Researcher: The target is an outer membrane protein beta-barrel domain-containing protein from Bergeyella zoohelcum, possibly just one domain of it.

Target sequence: MKKFLFASAFALLGTVTMNAQKLGVTGGLAHLGATAKLGNEKATNSATGGYIGLLAELPLGAKVKFVPGVNYIFVENSGGVQVPLIFKFNVAEGLNLQAGPQFLFDSGEVPEQFKNYYNKTNIAIAIGAGYDINDNFFIDARYGIQVNNHLKNIPSIANASVRVNTLNVGVGYKF

Starting nanobody: EVQLVESGGGLVQAGGSLRLSCVASGISDDRPWMAWYRQPPGNERDWVATILHDFTFYADSVKGRFTVSRDNAKNTLYLQMNSLEPEDTATYYCWDFLEEIWGQGTLVTVSS

Predicted structure:
């Protein structure tokens, strides 16, 4: 029911802006970069996979669009749902700058004894740019910077944090 | 009750290799956050290496020579020690950050 309510909210937004609304599909490469800090020590890991998703472009003004979307991220037989809520700012012919909140929901299972130590929700600020090749095709690059710690309820003496940042580079088609 | 049991210590000549094991008993679940420490004779316990999920961290004195790894199916933490030096002589302990427990230790002696 909660997932259905979120999908219904997107559909309702689409219908409210029907005259200028565009629906689209997108896909490309997703790169997940994780940084762990322990005291003064730092380590990084990364993984690259793909994404496929849906989006809606909702005009807010002459040069500003609100672009909510839902992307499925797949990496190494795992998956997550990414929900970008992007504002596109048209700055030149075909060229836009992008910013907005972005959420990533991990669909993987966590062993029961450890579930209290992981955030299942990655809350990020995304920034990026895109280019409309024509009225239908576009390319995007978007980088999400996680703002909440991926670990929770950690003993304070550990002084540890994990941040998972994302890079989406892809193409799309607007109907 | 969770217990950590180290094994694999022994006598080895300088330049040799040794692999330590630390088995988490009393549970069947993964231990995502563990570390190796060592206590040289007559000295305080020093940090050696930490594993946090898929991240590894090493003390400068062992970087490039030691490798920490984990086998979640066996609930076992490993420390692969290569290019051993007499200064590596110590009792090695594993540590679980979440339970805040130590193992009993395993002695490593490196002769010249």

Numbering runs sequentially along each chain. What is the site like?

Modeller: It includes target strand residues between A34 and N45, the helical F114 and Y117, loop residue Y118, and a stretch from L151 to V162. Every structure and outcome here is computed, a plausible guess with no measurement behind it.

Researcher: The first round changes the binder by P32→F + L98→D, in CDR1 and CDR3. What happens?

Modeller: The starting nanobody has no reliable pose, so neither old residue has known contacts. The modelled interaction gets much stronger, making this the current lead. F32 nestles against target F114, Y117 and Y118, and D98 hydrogen-bonds to Y117. A ring plausibly suits that aromatic cluster, though either replacement could be responsible.

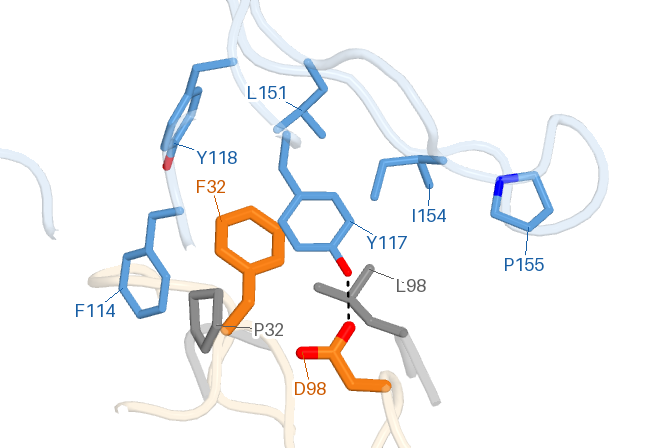
P32→F + L98→D near target F114, Y117 and Y118, with old side chains gray, new ones orange and target residues blue. In every panel, a dashed line is a polar contact in that particular model; the text follows the consensus of the predictions, so the two can differ.

Researcher: What about R31→L + W33→L in CDR1, with F97→Y in CDR3?

Modeller: R31 grazes target F114, W33 lies against L38 and A158, and F97 meets Y117, I154 and P155. The modelled interaction strengthens, and all three carry forward. L31 has no stable contact, L33 only brushes the target, and Y97 rests on A158. Binder F32 gains target L151 and I154, and binder L52 gains L151, although binder D54 loses a backbone hydrogen bond to N45. Less bulk at 33 may let its neighbors settle closer.

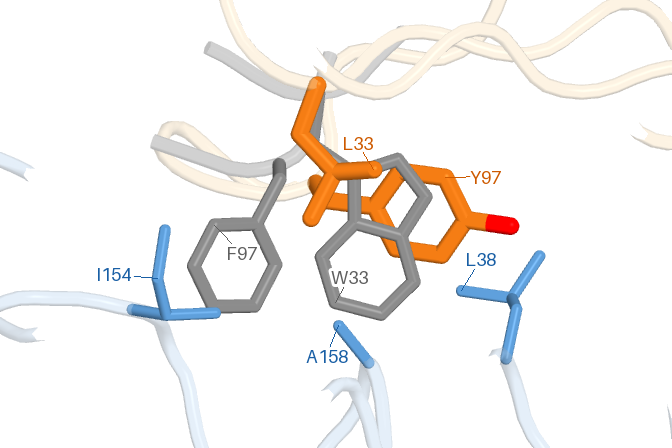
F97→Y + W33→L near target L38, I154 and A158.

Researcher: And F32→Y with the CDR2 replacements T50→I + F57→H?

Modeller: F32 has its five partners, T50 touches target L38, and F57 spans A36 to L38 and E41 to A43. The modelled interaction gets far weaker, leaving no dependable pose. Both phenylalanines become more polar, which may hinder burial, but I50 could contribute too.

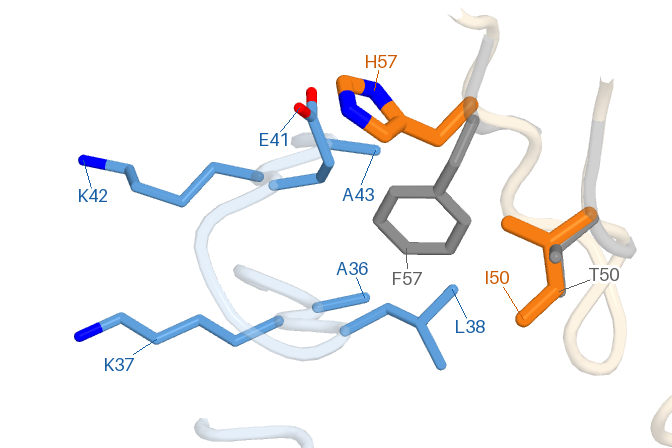
F57→H + T50→I overlaid near target A36, K37, L38 and E41 to A43.

Researcher: How does F57→M + E100→T fare?

Modeller: F57 covers that strand patch, while E100 in CDR3 skims target I157. The modelled interaction weakens sharply, and the binder cannot be placed reliably. Methionine is hydrophobic but flexible, so I suspect the missing flat ring.

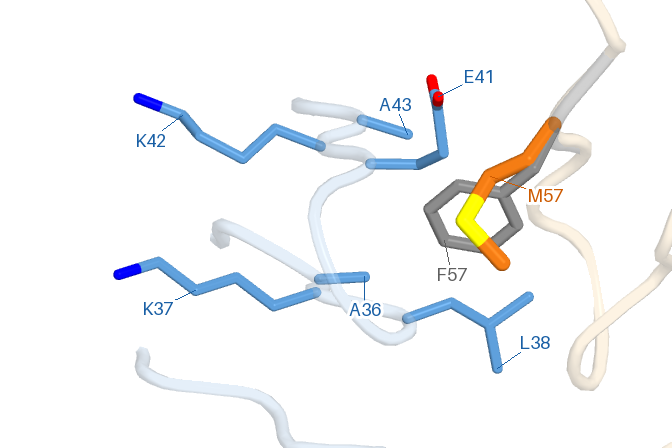
F57→M overlaid near target A36, K37, L38 and E41 to A43.

Researcher: Suppose we take D30→G in CDR1 and F55→L in CDR2.

Modeller: D30 leans on target Q113 and F114, and F55 covers A34, A36 and A43 to N45. The result is a much weaker modelled interaction. G30 hardly reaches its partners, and L55 just brushes A36 and A43. Binder D29 gains target Y117, but binder F57 loses K37. Both smaller residues give up packing, which probably explains the drop.

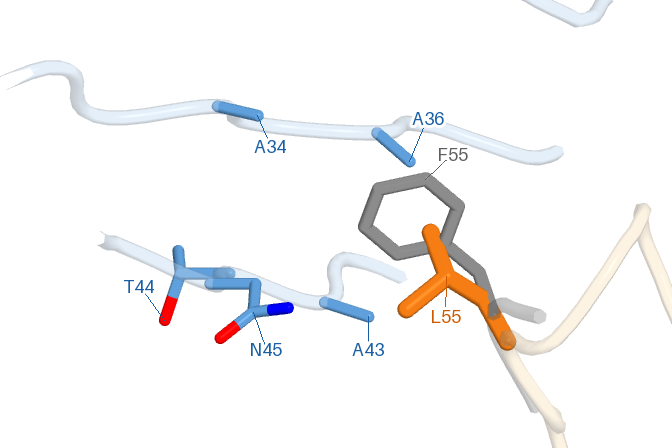
F55→L near target A34, A36 and A43 to N45.

Researcher: What does D29→A do alone?

Modeller: In the current lead, this CDR1 aspartate has no lasting target contact. The modelled interaction is essentially unchanged, so D29 stays. Alanine makes no stable contact either, suggesting that the charge matters little here.

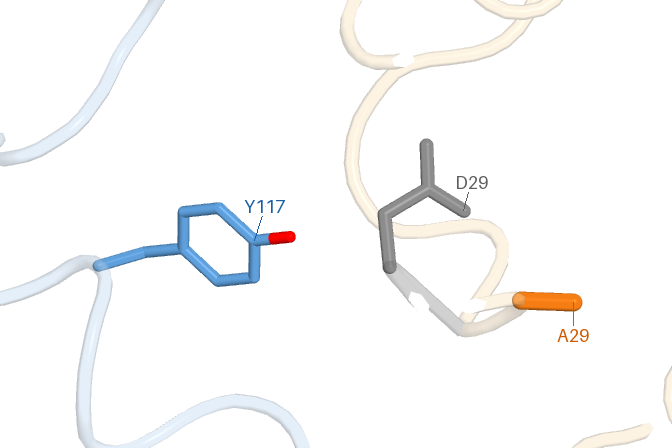
D29→A near target Y117.

Researcher: And H53→R + F57→M, both in CDR2?

Modeller: H53 sits against target F114 and Y118, hydrogen-bonding to the latter, and F57 lies on the strands. The modelled interaction becomes far weaker, with no trustworthy pose. Arginine may crowd the aromatics, but M57 has already accompanied such a loss, so its effect cannot be separated out.

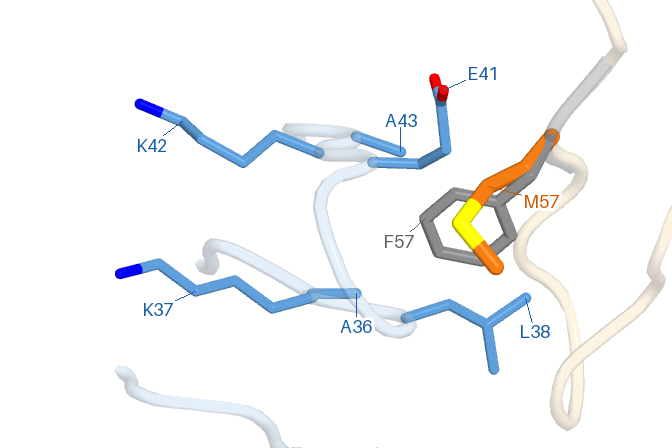
F57→M superimposed beside target A36, K37, L38 and E41 to A43.

Researcher: What comes of L52→Y + Y58→F in CDR2, with D98→Y?

Modeller: L52 contacts target L151, Y58 grazes E41, and D98 now rests on P155. The modelled interaction gets weaker. Y52 keeps L151, adds A36, A160 and V162, and hydrogen-bonds to the backbone of K37 and S161. Y98 meets Y117 and P155 and bonds to the N153 backbone, while F58 still grazes E41. Binder W47 gains target L38, but binder F55 loses A43 to N45. The added bulk may shift F55, at a cost the new contacts do not repay.

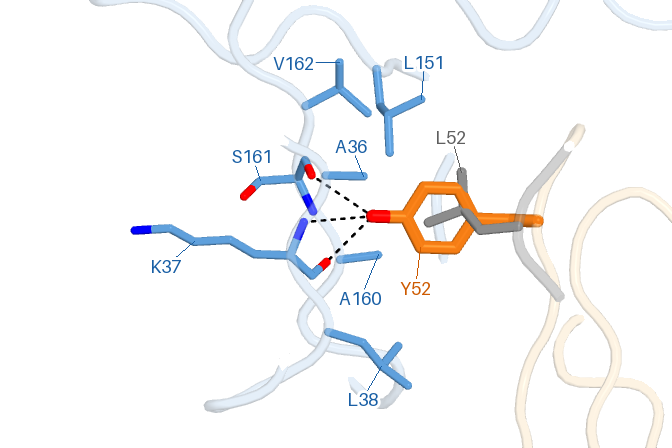
L52→Y near target A36, K37, L151 and A160 to V162.

Researcher: How about F32→H + L33→F + F57→Y?

Modeller: F32 and F57 occupy their broad patches, and L33 lightly touches target L38, I154 and A158. The modelled interaction is much weaker, and no convincing pose remains. Polar groups at 32 and 57, or crowding at 33, could each be the cause.

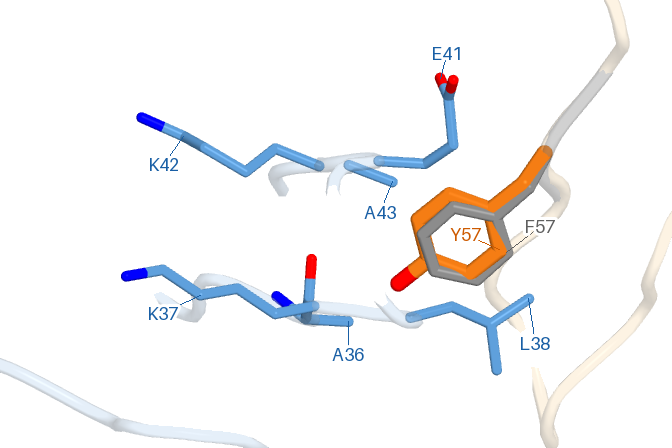
F57→Y overlaid near target A36, K37, L38 and E41 to A43.

Researcher: What happens with H53→G alone?

Modeller: It removes the ring that contacts target F114 and hydrogen-bonds to Y118. The modelled interaction gets stronger, and this becomes the current lead. G53 scarcely reaches Y118, while binder F55 gains target V162. Extra room or backbone freedom probably helps CDR2 seat F55, outweighing the lost bond.

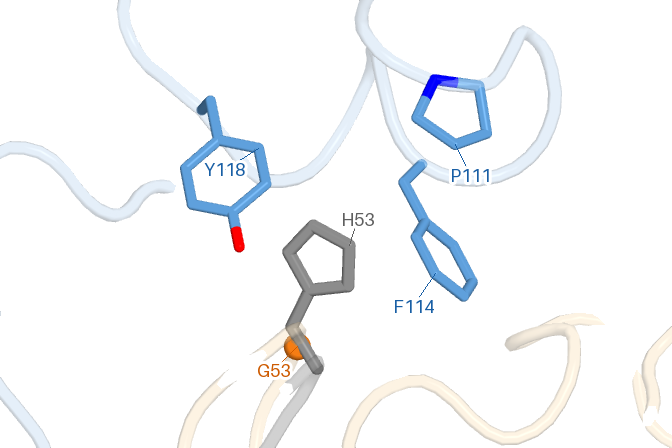
H53→G near target P111, F114 and Y118.

Researcher: From there, what about F32→I + L52→Y + F55→L?

Modeller: F32 meets the target's aromatic cluster, L52 touches L151, and F55 covers the strands, now including V162. The modelled interaction weakens greatly, and the pose becomes unreliable. Aliphatic side chains may cover too little at 32 and 55, though Y52 also featured in an earlier decline.

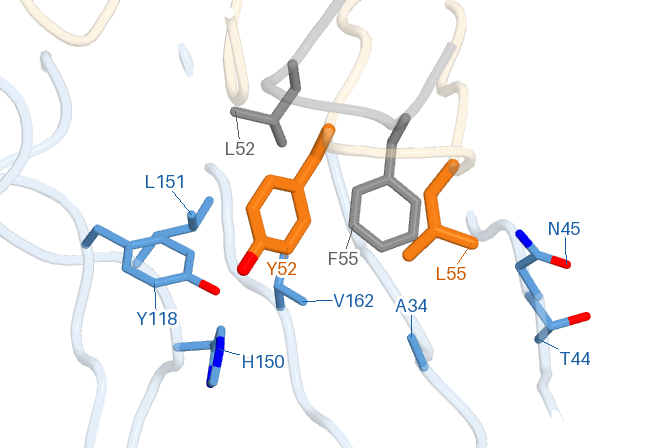
F55→L + L52→Y near target A34, T44, N45, L151 and V162.

Researcher: Does reversing a charge with E100→K matter?

Modeller: E100 only skims target I157. The modelled interaction stays about level, and the lead keeps E100. Lysine finds no consistent partner, so charge seems unimportant at this edge.

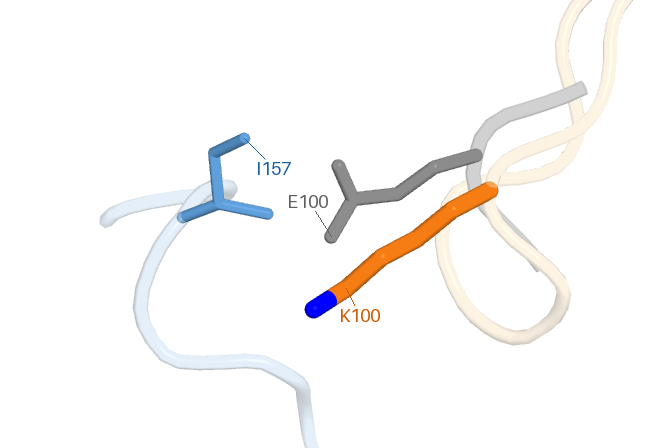
E100→K near target I157.

Researcher: And E100→F?

Modeller: Starting from the same light touch on target I157, the modelled interaction weakens. F100 does settle against I157, so the contacts leave this decline unexplained.

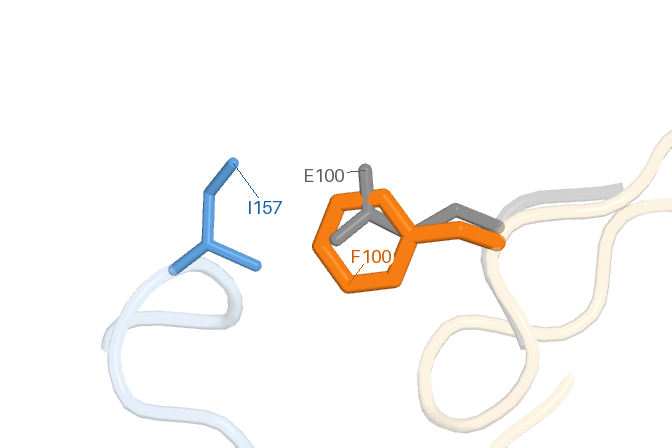
E100→F near target I157.

Researcher: What do D30→S + Y97→L + E100→T give?

Modeller: D30 now rests on target Q113, Y97 on A158, and E100 brushes I157. They give a weaker modelled interaction. S30 merely grazes Y117, L97 keeps A158, and T100 has no persistent contact, while binder L31 and N72 both gain target F114. Losing Q113 or the ring at 97 might be responsible.

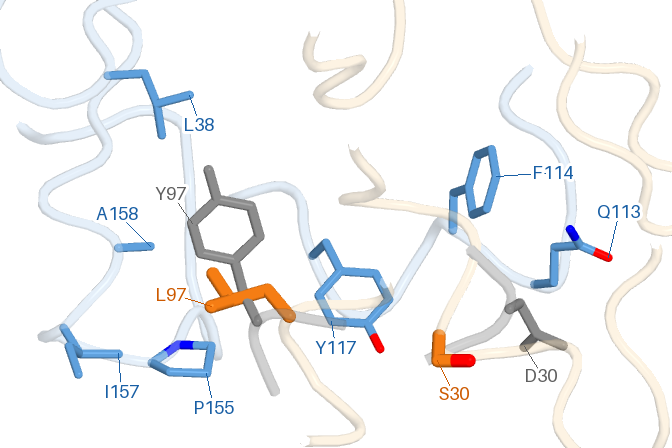
Y97→L + D30→S near target Q113, F114, Y117 and A158.

Researcher: How does Y58→T compare?

Modeller: Y58 has only a glancing contact with target E41. The modelled interaction holds roughly steady, so the lead is unchanged. Threonine makes the same faint contact, suggesting that this ring is dispensable, unlike its neighbor at 57.

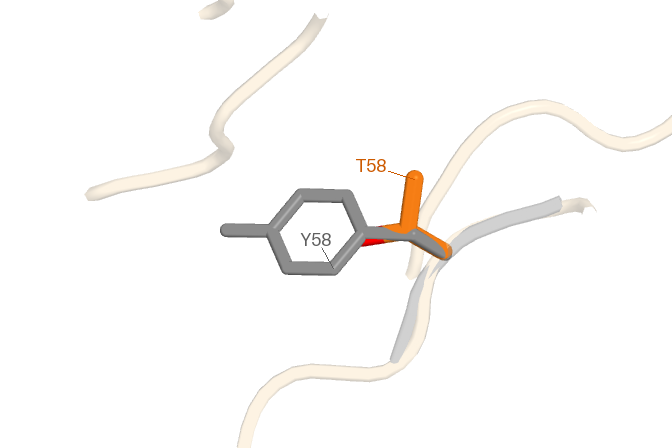
Y58→T, with no target residue close enough to be drawn.

Researcher: What about F32→V + L33→Y + F55→W?

Modeller: F32 and F55 each contact several target residues, while L33 brushes I154 and A158. The modelled interaction gets far weaker, without a credible pose. Valine may underfill its space and the larger rings may overfill theirs, but the effects are entangled.

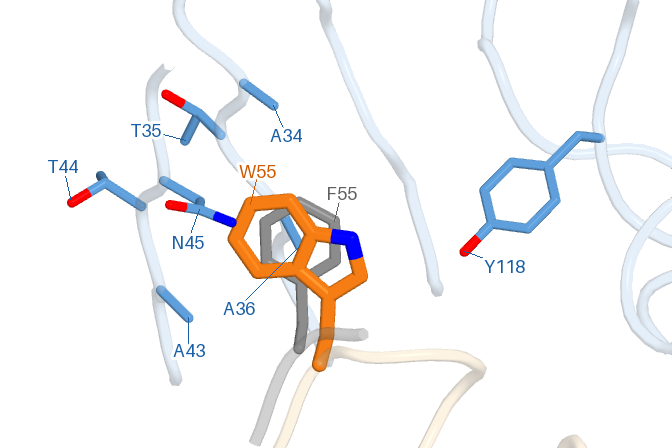
F55→W near target A34 to A36 and A43 to N45.

Researcher: And F32→W + L33→F?

Modeller: F32 touches target F114, Y117, Y118, L151 and I154, and L33 sits lightly beside I154 and A158. The modelled interaction is weaker. W32 keeps F114, Y117 and L151 but loses the other two, while F33 presses on L38 and A158. Tryptophan may preserve some aromatic packing while fitting less neatly, and F33 may add crowding.

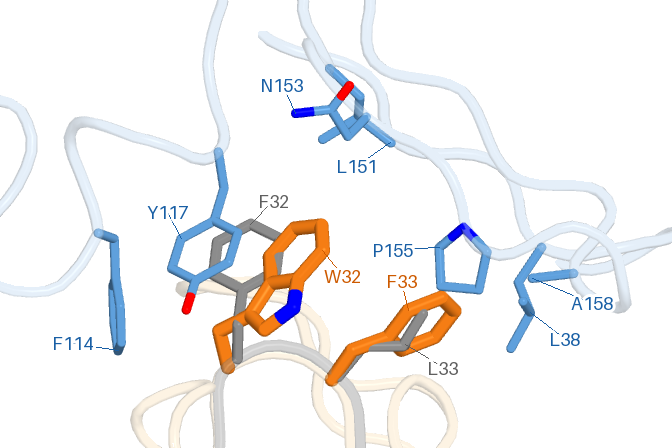
F32→W + L33→F near target L38, F114, Y117, L151 and A158.

Researcher: What does L33→F + Y97→W do?

Modeller: L33 grazes target I154 and A158, and Y97 rests on A158. Here the modelled interaction weakens. F33 reaches L38, I154, A158 and A160, and W97 keeps A158. Binder D54 regains its backbone hydrogen bond to target N45, but binder F57 loses K37. This partly undoes the second round, consistent with bulk at 33 disturbing the fit, although W97 may share the cost.

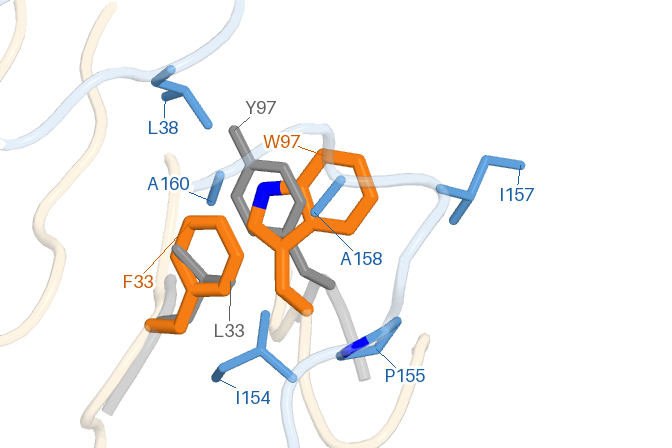
L33→F + Y97→W near target L38, I154, A158 and A160.

Researcher: Which design comes out best overall?

Modeller: The one carrying R31→L + P32→F + W33→L + H53→G + F97→Y + L98→D. Its modelled interaction is far stronger than the start's, and the predicted interface is moderately confident.

Its sequence: EVQLVESGGGLVQAGGSLRLSCVASGISDDLFLMAWYRQPPGNERDWVATILGDFTFYADSVKGRFTVSRDNAKNTLYLQMNSLEPEDTATYYCWDYDEEIWGQGTLVTVSS

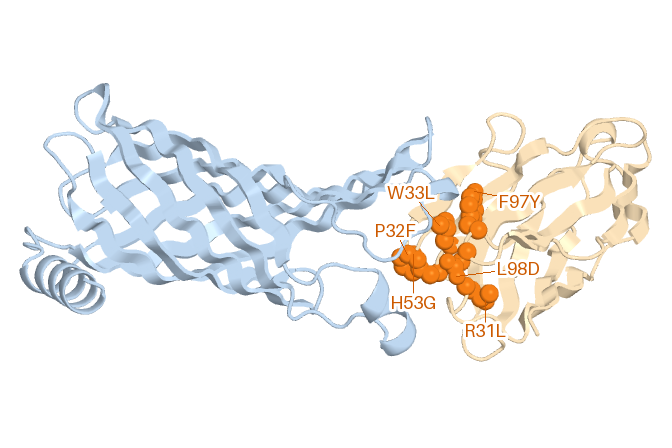
The whole final complex, with the target pale blue, the binder pale orange and side chains that differ from the start as orange spheres.

Researcher: So what does this target want from a binder?

Modeller: The predictions favor three phenylalanines. Binder F32 joins target F114, Y117, Y118, L151 and I154. F55 covers A34, A36, A43 to N45 and V162, while F57 covers A36 to L38 and E41 to A43. Every variant replacing one has a weaker modelled interaction, though always with other replacements present.

Smaller contacts support them: binder D30 on target Q113, T50 on L38, L52 on L151 and Y97 on A158, plus framework W47 on E41 and R70 on F114.

The predictions also favor room beside those rings, with glycine at 53, the only gain traced to a single replacement, and more tentatively leucine at 33. Binder positions 29, 58 and 100 tolerate alanine, threonine and lysine respectively. The models argue against making the three rings smaller, larger or more polar, and against adding aromatic bulk at 33, 52 or 100 merely to gain contacts.